# Designing a nanobody against a FeoA-like domain from Austwickia

## The starting design

The starting design is a 125-residue nanobody (VHH) modelled against a ferrous iron transporter FeoA-like domain-containing protein from Austwickia. The target sequence may be just one domain of that protein.

Target: MPCSKTPLPLAEMPLGVSHTLDSVTVVDGPRRRLSELGLRPGARLTVLRRTAGGGRIVSVDGSRIALDAQITHQLTGYAREATA

Starting nanobody: DVQLVESGGGLVQPGGSLRLSCAASGRTFSGYEMGWFRQAPGKEREFVVAINWRGSTEDAVSLEGRFTISRDNAKNTVYLQINSLRPEDTAVYYCASSRVQLVGADDYSELFDYWGQGTLVTVSS

Backbone model:
């Protein structure tokens, strides 16, 4: 299947690789907080580091945001560039 | 750089309420995530609640909304309102600040750069 592009959950994104956020399945208060911080479909993000609880720290719009493990599976995106 | 000093701890009865304060000095904490953690005797420190610079909050799901954080940036102070106190709420409560914003109820203690010395809350049985 050439050309098939599969988004990755944030939990599976490699560190340091810019991604474009595709879907956000988080609901209620956490969704609103993500939107306030710029994590909306179309946002560019980069995973900077993993946390001990299975979460991630991401960079978006110049801000650093820590996401817990559950949320990292509810955000998906595509790599912005074909290179690693 | 930032010094955090908690106050307001003490002995309270079950079902009561208590308001803790955390005063920051050395620099303003505007732009920082502020949070409260606690450590009960014999247990690991656990996340309670956090607030970002715009006033949006996150709390630990297990605490059932009994803990409310607020901030007064003009006074460089963060508050923790604890309602419906239970004996299991007995702990040393720590104020902390972080350069990252938090989303989700997770133990992010490793992400907090500055910590206070703690204030003891004892709920009588």
């Amino acid at each position: 299947m050439p050309c098939s592009k599969t988004p990755l959950p944030l939990a599976e994104m490699p560190l340091g690789v810019s991604h474009t956020l595709d879907s956000v399945t988080v609901v209620d208060g956490p969704r609103r907080r993500l939107s306030e911080l710029g994590l909306r479909p179309g946002a560019r993000l980069t995973v900077l580091r993993r946390t001990a609880g299975g979460g991630r720290i991401v960079s978006v719009d110049g801000s650093r945001i820590a996401l817990d493990a559950q949320i990292t599976h509810q955000l998906t995106g595509y790599a912005r560039e074909a290179t690693a | 750089d930032v010094q955090l000093v908690e106050s307001g701890g003490g002995l309270v009865q079950p079902g009561g309420s208590l308001r803790l304060s955390c005063a920051a000095s050395g620099r303003t904490f505007s732009g920082y995530e502020m949070g409260w953690f606690r450590q009960a005797p014999g247990k690991e420190r656990e996340f309670v609640v956090a607030i970002n610079w715009r006033g949006s909050t996150e709390d630990a799901v297990s605490l059932e909304g009994r803990f409310t954080i607020s901030r007064d940036n003009a006074k460089n102070t963060v508050y923790l309102q604890i309602n419906s106190l239970r004996p299991e709420d007995t702990a040393v409560y720590y104020c902390a600040s972080s350069r990252v914003q938090l989303v989700g109820a997770d133990d992010y203690s490793e992400l907090f750069d500055y910590w206070g010395q703690g204030t003891l809350v004892t709920v009588s049985s």

Numbering runs sequentially along each chain rather than following an antibody scheme. All structures and outcomes here are computed predictions, untested by experiment.

The nanobody sits mainly on its CDR3 loop. Gln101 and Val103 form backbone hydrogen bonds along the target's Arg64, Ala66 and Asp68, much as neighbouring strands pair in a sheet. The Val103 side chain nestles among target Arg33, Leu34, Leu67 and Ile71. Further along the loop, Tyr108 covers target Ala66 to Asp68, and Leu111 meets Thr51 and Ile57. Outside CDR3, the binder's Glu33 and Glu58 form salt bridges with the target's helical Arg33.

Each trial changes the working design, meaning the best so far, and is compared with it.

## Trial 1: Tyr108Trp

Tyr108 in CDR3 lies over the target's Ala66, Leu67 and Asp68 and hydrogen-bonds to the Asp68 backbone.

The predicted effect is strongly positive, and Trp108 enters the working design. Tryptophan covers the same residues without the hydrogen bond. Elsewhere, the binder's Glu110 gains a salt bridge with target Arg49, while its Asp106 leaves target Asp68. The broader ring probably buries this largely nonpolar patch more fully.

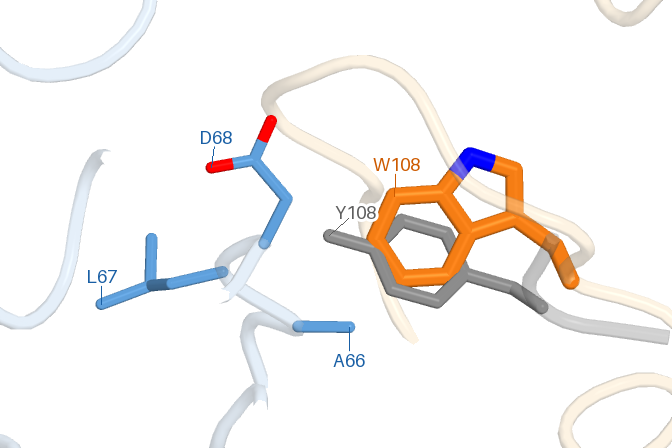
Tyr108Trp beside target Ala66, Leu67 and Asp68, with the old side chain gray, the new one orange and target residues blue. Only one of the repeated predictions is pictured each time, with dashes for its possible hydrogen bonds; only those that persist from model to model count as bonds in the text.

## Trial 2: Ser56Thr + Val100Leu

Ser56 in CDR2 hydrogen-bonds to target Arg33. Val100 in CDR3 rests against the target strand at Arg64, Ile65 and Ala66.

Computed binding goes down, so neither change is kept. Thr56 finds no lasting partner, and Leu100 trades Ile65 and Ala66 for Ile57. The binder also loses the Glu58 salt bridge and the contact of Leu111 with target Ile57. Leucine may displace its neighbour, though the losses around Arg33 could matter as much.

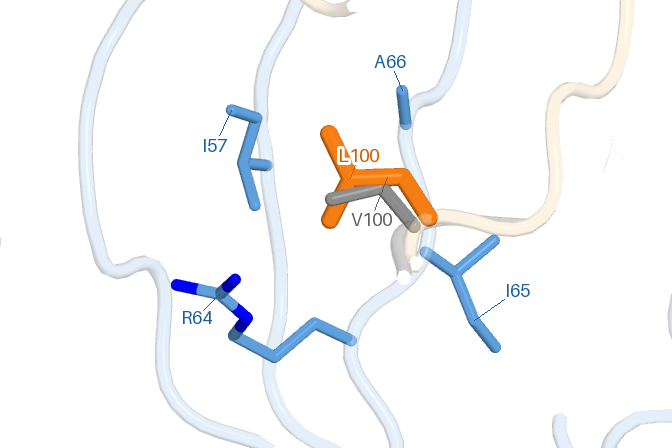
Val100Leu with target Ile57, Arg64, Ile65 and Ala66.

## Trial 3: Glu33Trp + Val100Glu

The binder's Glu33, in CDR1, pairs with target Arg33, while Val100 lies along target Arg64 to Ala66.

This variant is expected to be a weaker binder and is set aside. Glu100 forms a salt bridge with Arg64 and reaches Ile57 but, like leucine, leaves Ile65 and Ala66. Trp33 makes no stable contact, and the Glu58 bridge disappears. The new charge pair apparently cannot offset the lost packing and lost pairing with Arg33.

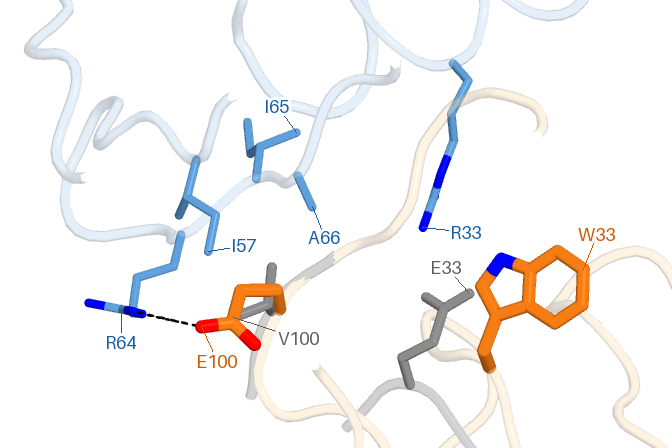
Val100Glu and Glu33Trp with target Arg33, Ile57, Arg64, Ile65 and Ala66.

## Trial 4: Ser56Pro + Gly104Glu

Ser56 has its hydrogen bond to target Arg33. Gly104, in CDR3, only grazes target Asp68 and Ile71.

The result is a large predicted loss, and both changes are dropped. The complex cannot be placed reliably, so there are no new contacts to read. Proline could distort CDR2, and glutamate could crowd the interface or repel Asp68.

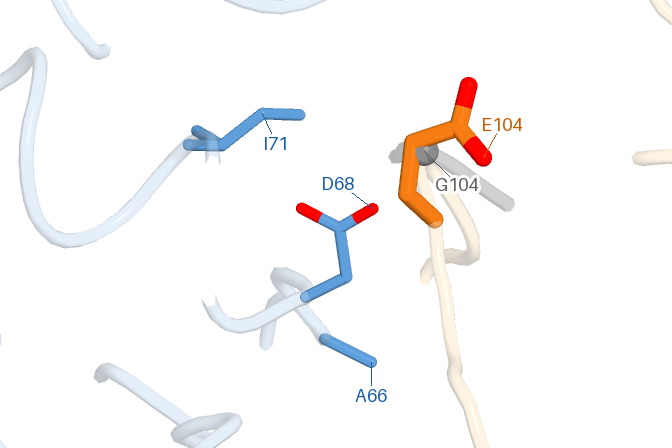
Gly104Glu with target Ala66, Asp68 and Ile71.

## Trial 5: Asn52Gln + Leu102Glu

Asn52 in CDR2 leans on target Arg33, and Leu102 in CDR3 hydrogen-bonds to that arginine through its backbone.

The predicted effect is negative, leaving the working design as it was. Yet Gln52 adds a hydrogen bond to Arg33, and Glu102 keeps the backbone bond while touching Ala66. The contacts do not explain the decline, although partly burying a charge beside alanine may be costly.

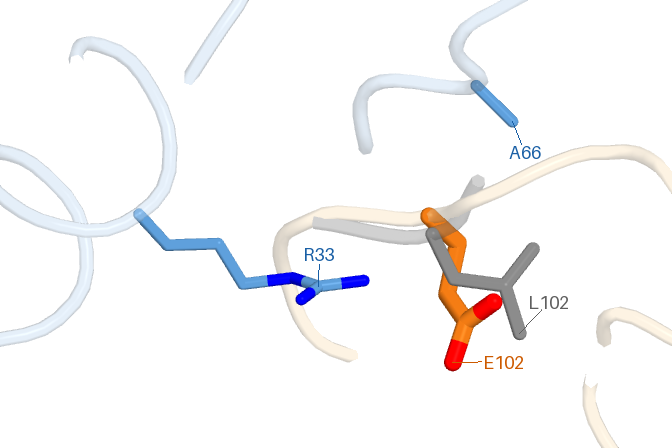
Leu102Glu with target Arg33 and Ala66.

## Trial 6: Ser56Met + Leu111Ile

Ser56 offers a small polar group to target Arg33, and Leu111 in CDR3 touches target Ile57.

Computed binding goes up, and both changes are carried forward. Met56 hydrogen-bonds to Arg33 through its backbone and lays its side chain against Arg33 and Glu36. Ile111 retains Ile57 and adds Ala66, while the binder's Arg54 gains a salt bridge with target Glu36. Added packing on both helix and strands is a plausible cause, but the shares cannot be separated.

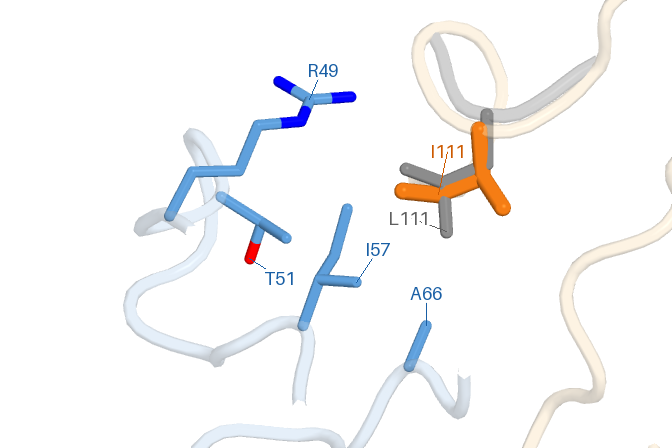
Leu111Ile with target Arg49, Thr51, Ile57 and Ala66.

## Trial 7: Met56Asp + Glu58Trp

In CDR2, Met56 lies against target Arg33 and Glu36, and Glu58 forms a salt bridge with Arg33.

The pair is expected to make a much weaker binder and is discarded. Asp56 puts a negative charge near Glu36, which loses its bridge to the binder's Arg54. Trp58 contacts target Pro30 and Arg33 but cannot pair with a charge. Repulsion and lost salt bridges probably outweigh the ring's packing.

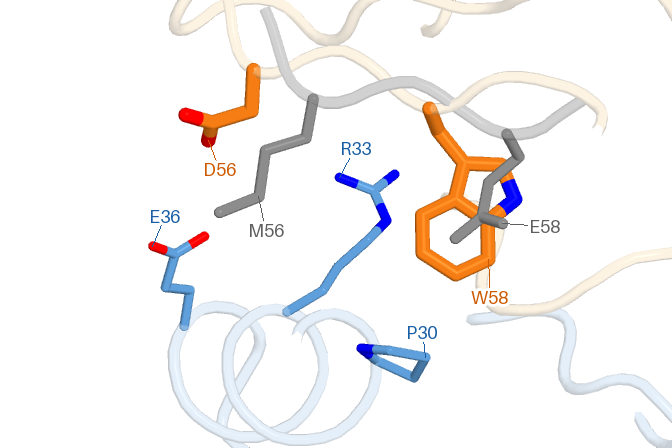
Met56Asp and Glu58Trp with target Pro30, Arg33 and Glu36.

## Trial 8: Glu33Ile + Arg99His

The binder's Glu33 bridges to target Arg33, whereas Arg99 in CDR3 just brushes target Arg64.

Computed binding falls sharply, and the working design stands. His99 remains peripheral, and Ile33 has no steady partner. Val103 reaches target Pro30, and Gly104 gains backbone bonds to Ala66 and Asp68, but Met56 loses its packing and Glu58 its salt bridge. As in trial 3, replacing Glu33 coincides with losing the Glu58 bridge, hinting that it helps organize this region.

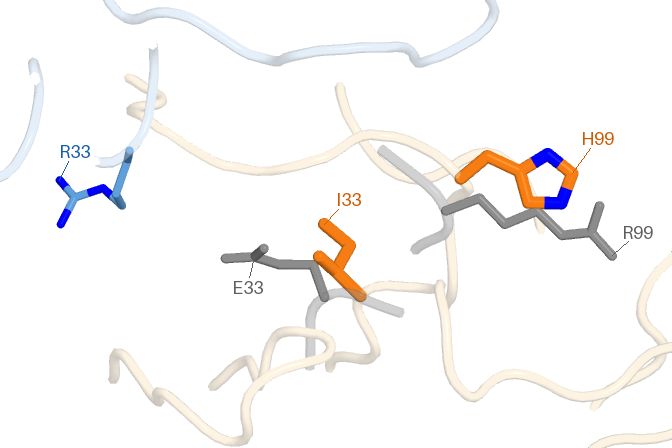
Glu33Ile and Arg99His with target Arg33.

## Trial 9: Arg54Leu + Gly104Leu

Arg54 in CDR2 pairs with target Glu36, and Gly104 sits at the edge of contact with target Asp68 and Ile71.

The predicted effect is strongly negative, so neither leucine stays. No dependable binding arrangement emerges. Removing a charge and adding bulk at the glycine are both possible causes.

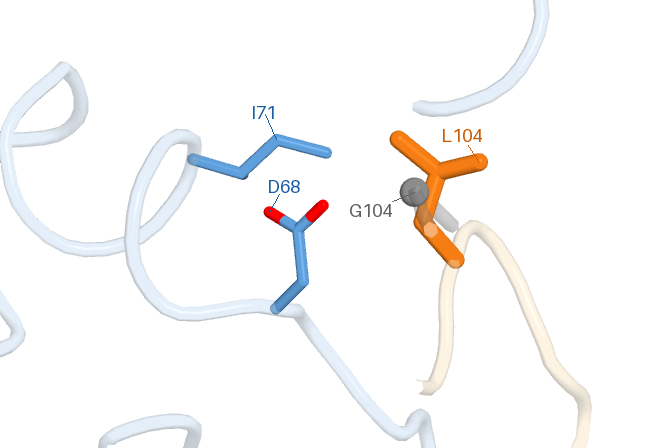
Gly104Leu with target Asp68 and Ile71.

## Trial 10: Gly104Asn

Here Gly104, with its faint contact to target Asp68 and Ile71, changes alone.

A large predicted loss follows, and glycine is retained. Again the complex has no trustworthy placement. A modest, neutral side chain is enough to cause this, suggesting that the position lacks room or needs a backbone shape that glycine adopts most easily. That could also account for trials 4 and 9.

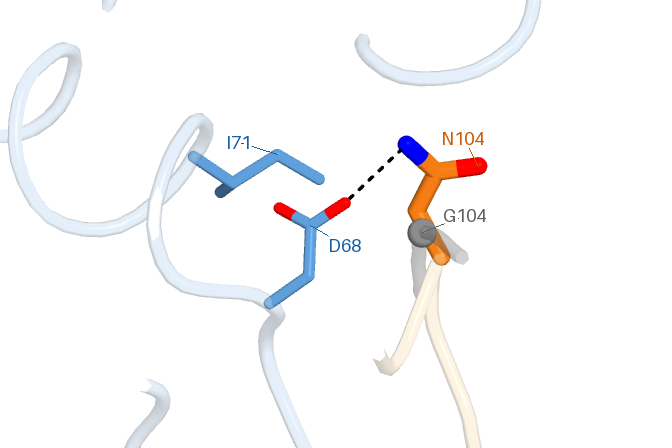
Gly104Asn with target Asp68 and Ile71.

## Trial 11: Arg54Lys

The binder's Arg54 forms a salt bridge with target Glu36.

Computed binding is essentially unchanged, and the working design keeps arginine. Lys54 hardly reaches Glu36, while the binder's Glu58 adds packing against target Arg33. The Arg54 bridge therefore seems dispensable, at least when the positive charge remains.

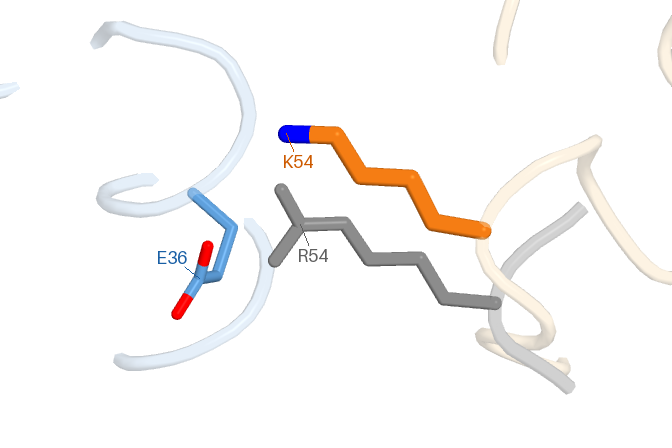
Arg54Lys with target Glu36.

## Trial 12: Glu58Asp + Glu110Asp

Glu58 pairs with target Arg33. Glu110 in CDR3 forms a salt bridge and a backbone hydrogen bond with target Arg49, rests on Thr51 and bonds to the Ala52 backbone.

Computed binding drops steeply, and both glutamates stay. The aspartates preserve the salt bridges and hydrogen bonds, with Asp110 shifting its packing from Thr51 to Ala52. Such small differences explain little, though shorter side chains may hold the same partners only under strain.

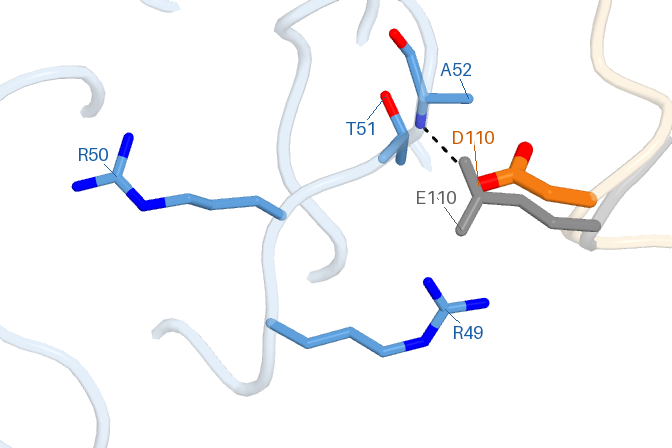
Glu110Asp with target Arg49, Arg50, Thr51 and Ala52.

## Trial 13: Leu102Ile + Ala105Lys

Both CDR3 residues hydrogen-bond through their backbones, Leu102 to target Arg33 and Ala105 to target Asp68.

The outcome is a predicted gain, and both changes join the working design. Ile102 loses the Arg33 bond and only skims Ala66, Lys105 keeps the Asp68 bond, and Glu58 gains packing on Arg33. The contacts offer no clear cause. Isoleucine may favor an extended backbone, and lysine may complement Asp68, although no salt bridge appears.

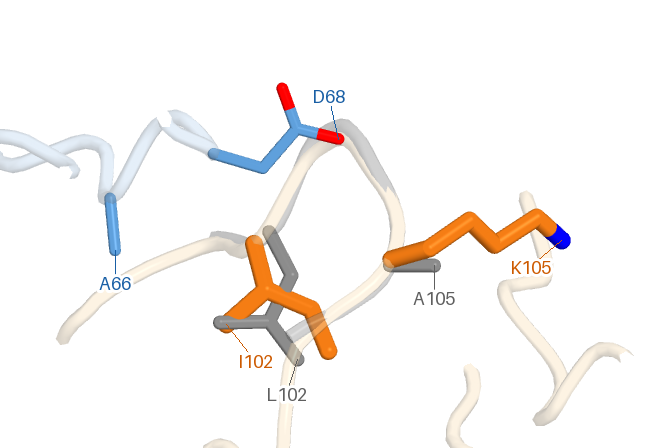
Leu102Ile and Ala105Lys with target Ala66 and Asp68.

## Trial 14: Gly104Glu + Glu110Thr

Gly104 lies just beside target Asp68 and Ile71. Glu110 touches target Thr51 and hydrogen-bonds to the Ala52 backbone.

This variant is expected to bind far more weakly and is not adopted. Its position on the target is uncertain. Losing Gly104 could suffice, so little can be inferred about threonine.

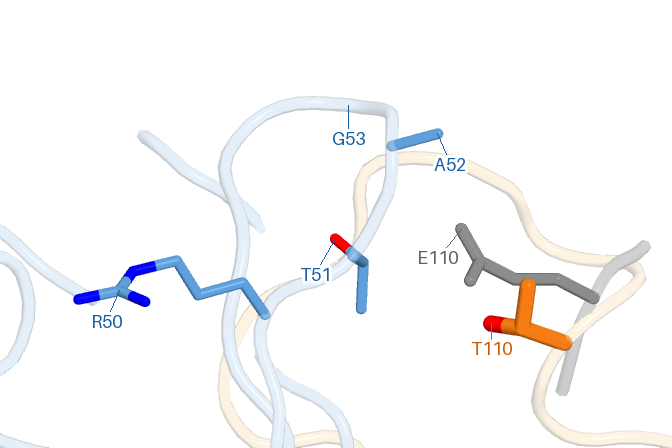
Glu110Thr with target Arg50, Thr51, Ala52 and Gly53, the variant overlaid on the earlier design's pose.

## Trial 15: Gly104Tyr + Trp108Phe

Gly104 makes minimal contact with target Asp68 and Ile71, while Trp108 spreads across target Ala66, Leu67 and Asp68.

The predicted loss is large, and both changes are rejected. As with every Gly104 replacement, no reliable complex forms in the prediction. Phenylalanine offers less surface than tryptophan, but its own effect is hidden.

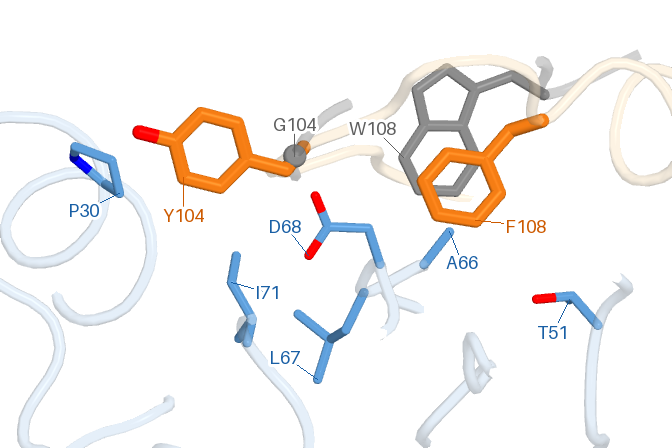
Trp108Phe and Gly104Tyr with target Pro30, Thr51, Ala66, Leu67, Asp68 and Ile71.

## Trial 16: Glu58Asp + Ile102Leu

Glu58 both lies against target Arg33 and pairs with its charge. Ile102 lightly touches target Ala66.

Computed binding goes down markedly, so the working design is unaltered. Leu102 regains its backbone bond to Arg33, and Asp58 keeps the salt bridge but loses the packing. Asp58 also features in trial 12, which suggests that length matters here, though it is never tested alone.

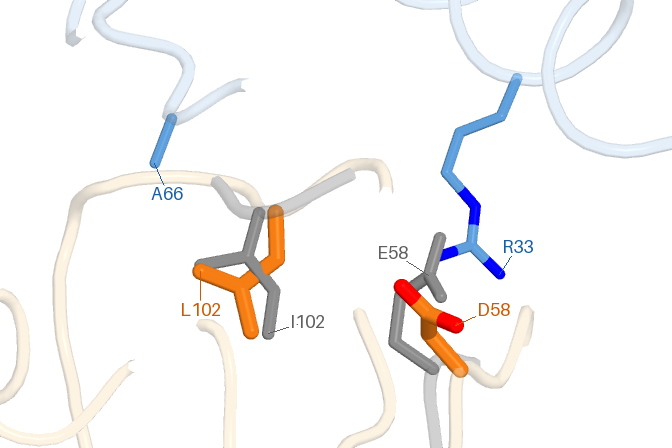
Ile102Leu and Glu58Asp with target Arg33 and Ala66.

## The final design

The best design overall comes from trial 13 and carries Ser56Met + Leu102Ile + Ala105Lys + Tyr108Trp + Leu111Ile. It is expected to be a much stronger binder than the start, and its interface is predicted with confidence.

Final nanobody: DVQLVESGGGLVQPGGSLRLSCAASGRTFSGYEMGWFRQAPGKEREFVVAINWRGMTEDAVSLEGRFTISRDNAKNTVYLQINSLRPEDTAVYYCASSRVQIVGKDDWSEIFDYWGQGTLVTVSS

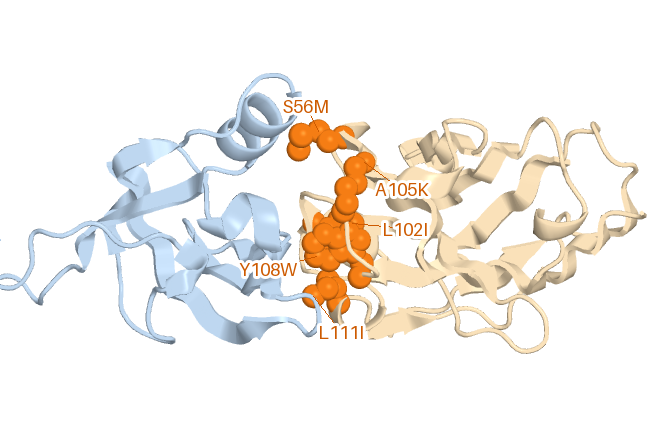
The whole final complex, with the target pale blue, the binder pale orange and side chains that differ from the start as orange spheres.

## What this target wants from a binder

The predictions favor a CDR3 whose backbone pairs with target Arg64, Ala66 and Asp68 through Gln101 and Val103, with Val103 tucked between the strand and helices. Around this core they favor nonpolar side chains: a compact valine at binder position 100, isoleucine at 111 and, with the clearest evidence, a broad tryptophan at 108. Ile102 and Lys105 are favored as a pair, and Glu110 reaches target Thr51 and Ala52.

On the helical side, the predictions favor a long, uncharged Met56 against target Arg33, Glu36 and Leu37, and a full-length Glu58 paired with Arg33. Binder position 54 accepts arginine or lysine.

Above all, they argue against replacing Gly104. With less certainty, since these changes come in pairs, they also disfavor negative charge near target Glu36, shortening Glu58 or Glu110, lengthening Val100, and making the binder's Glu33 hydrophobic.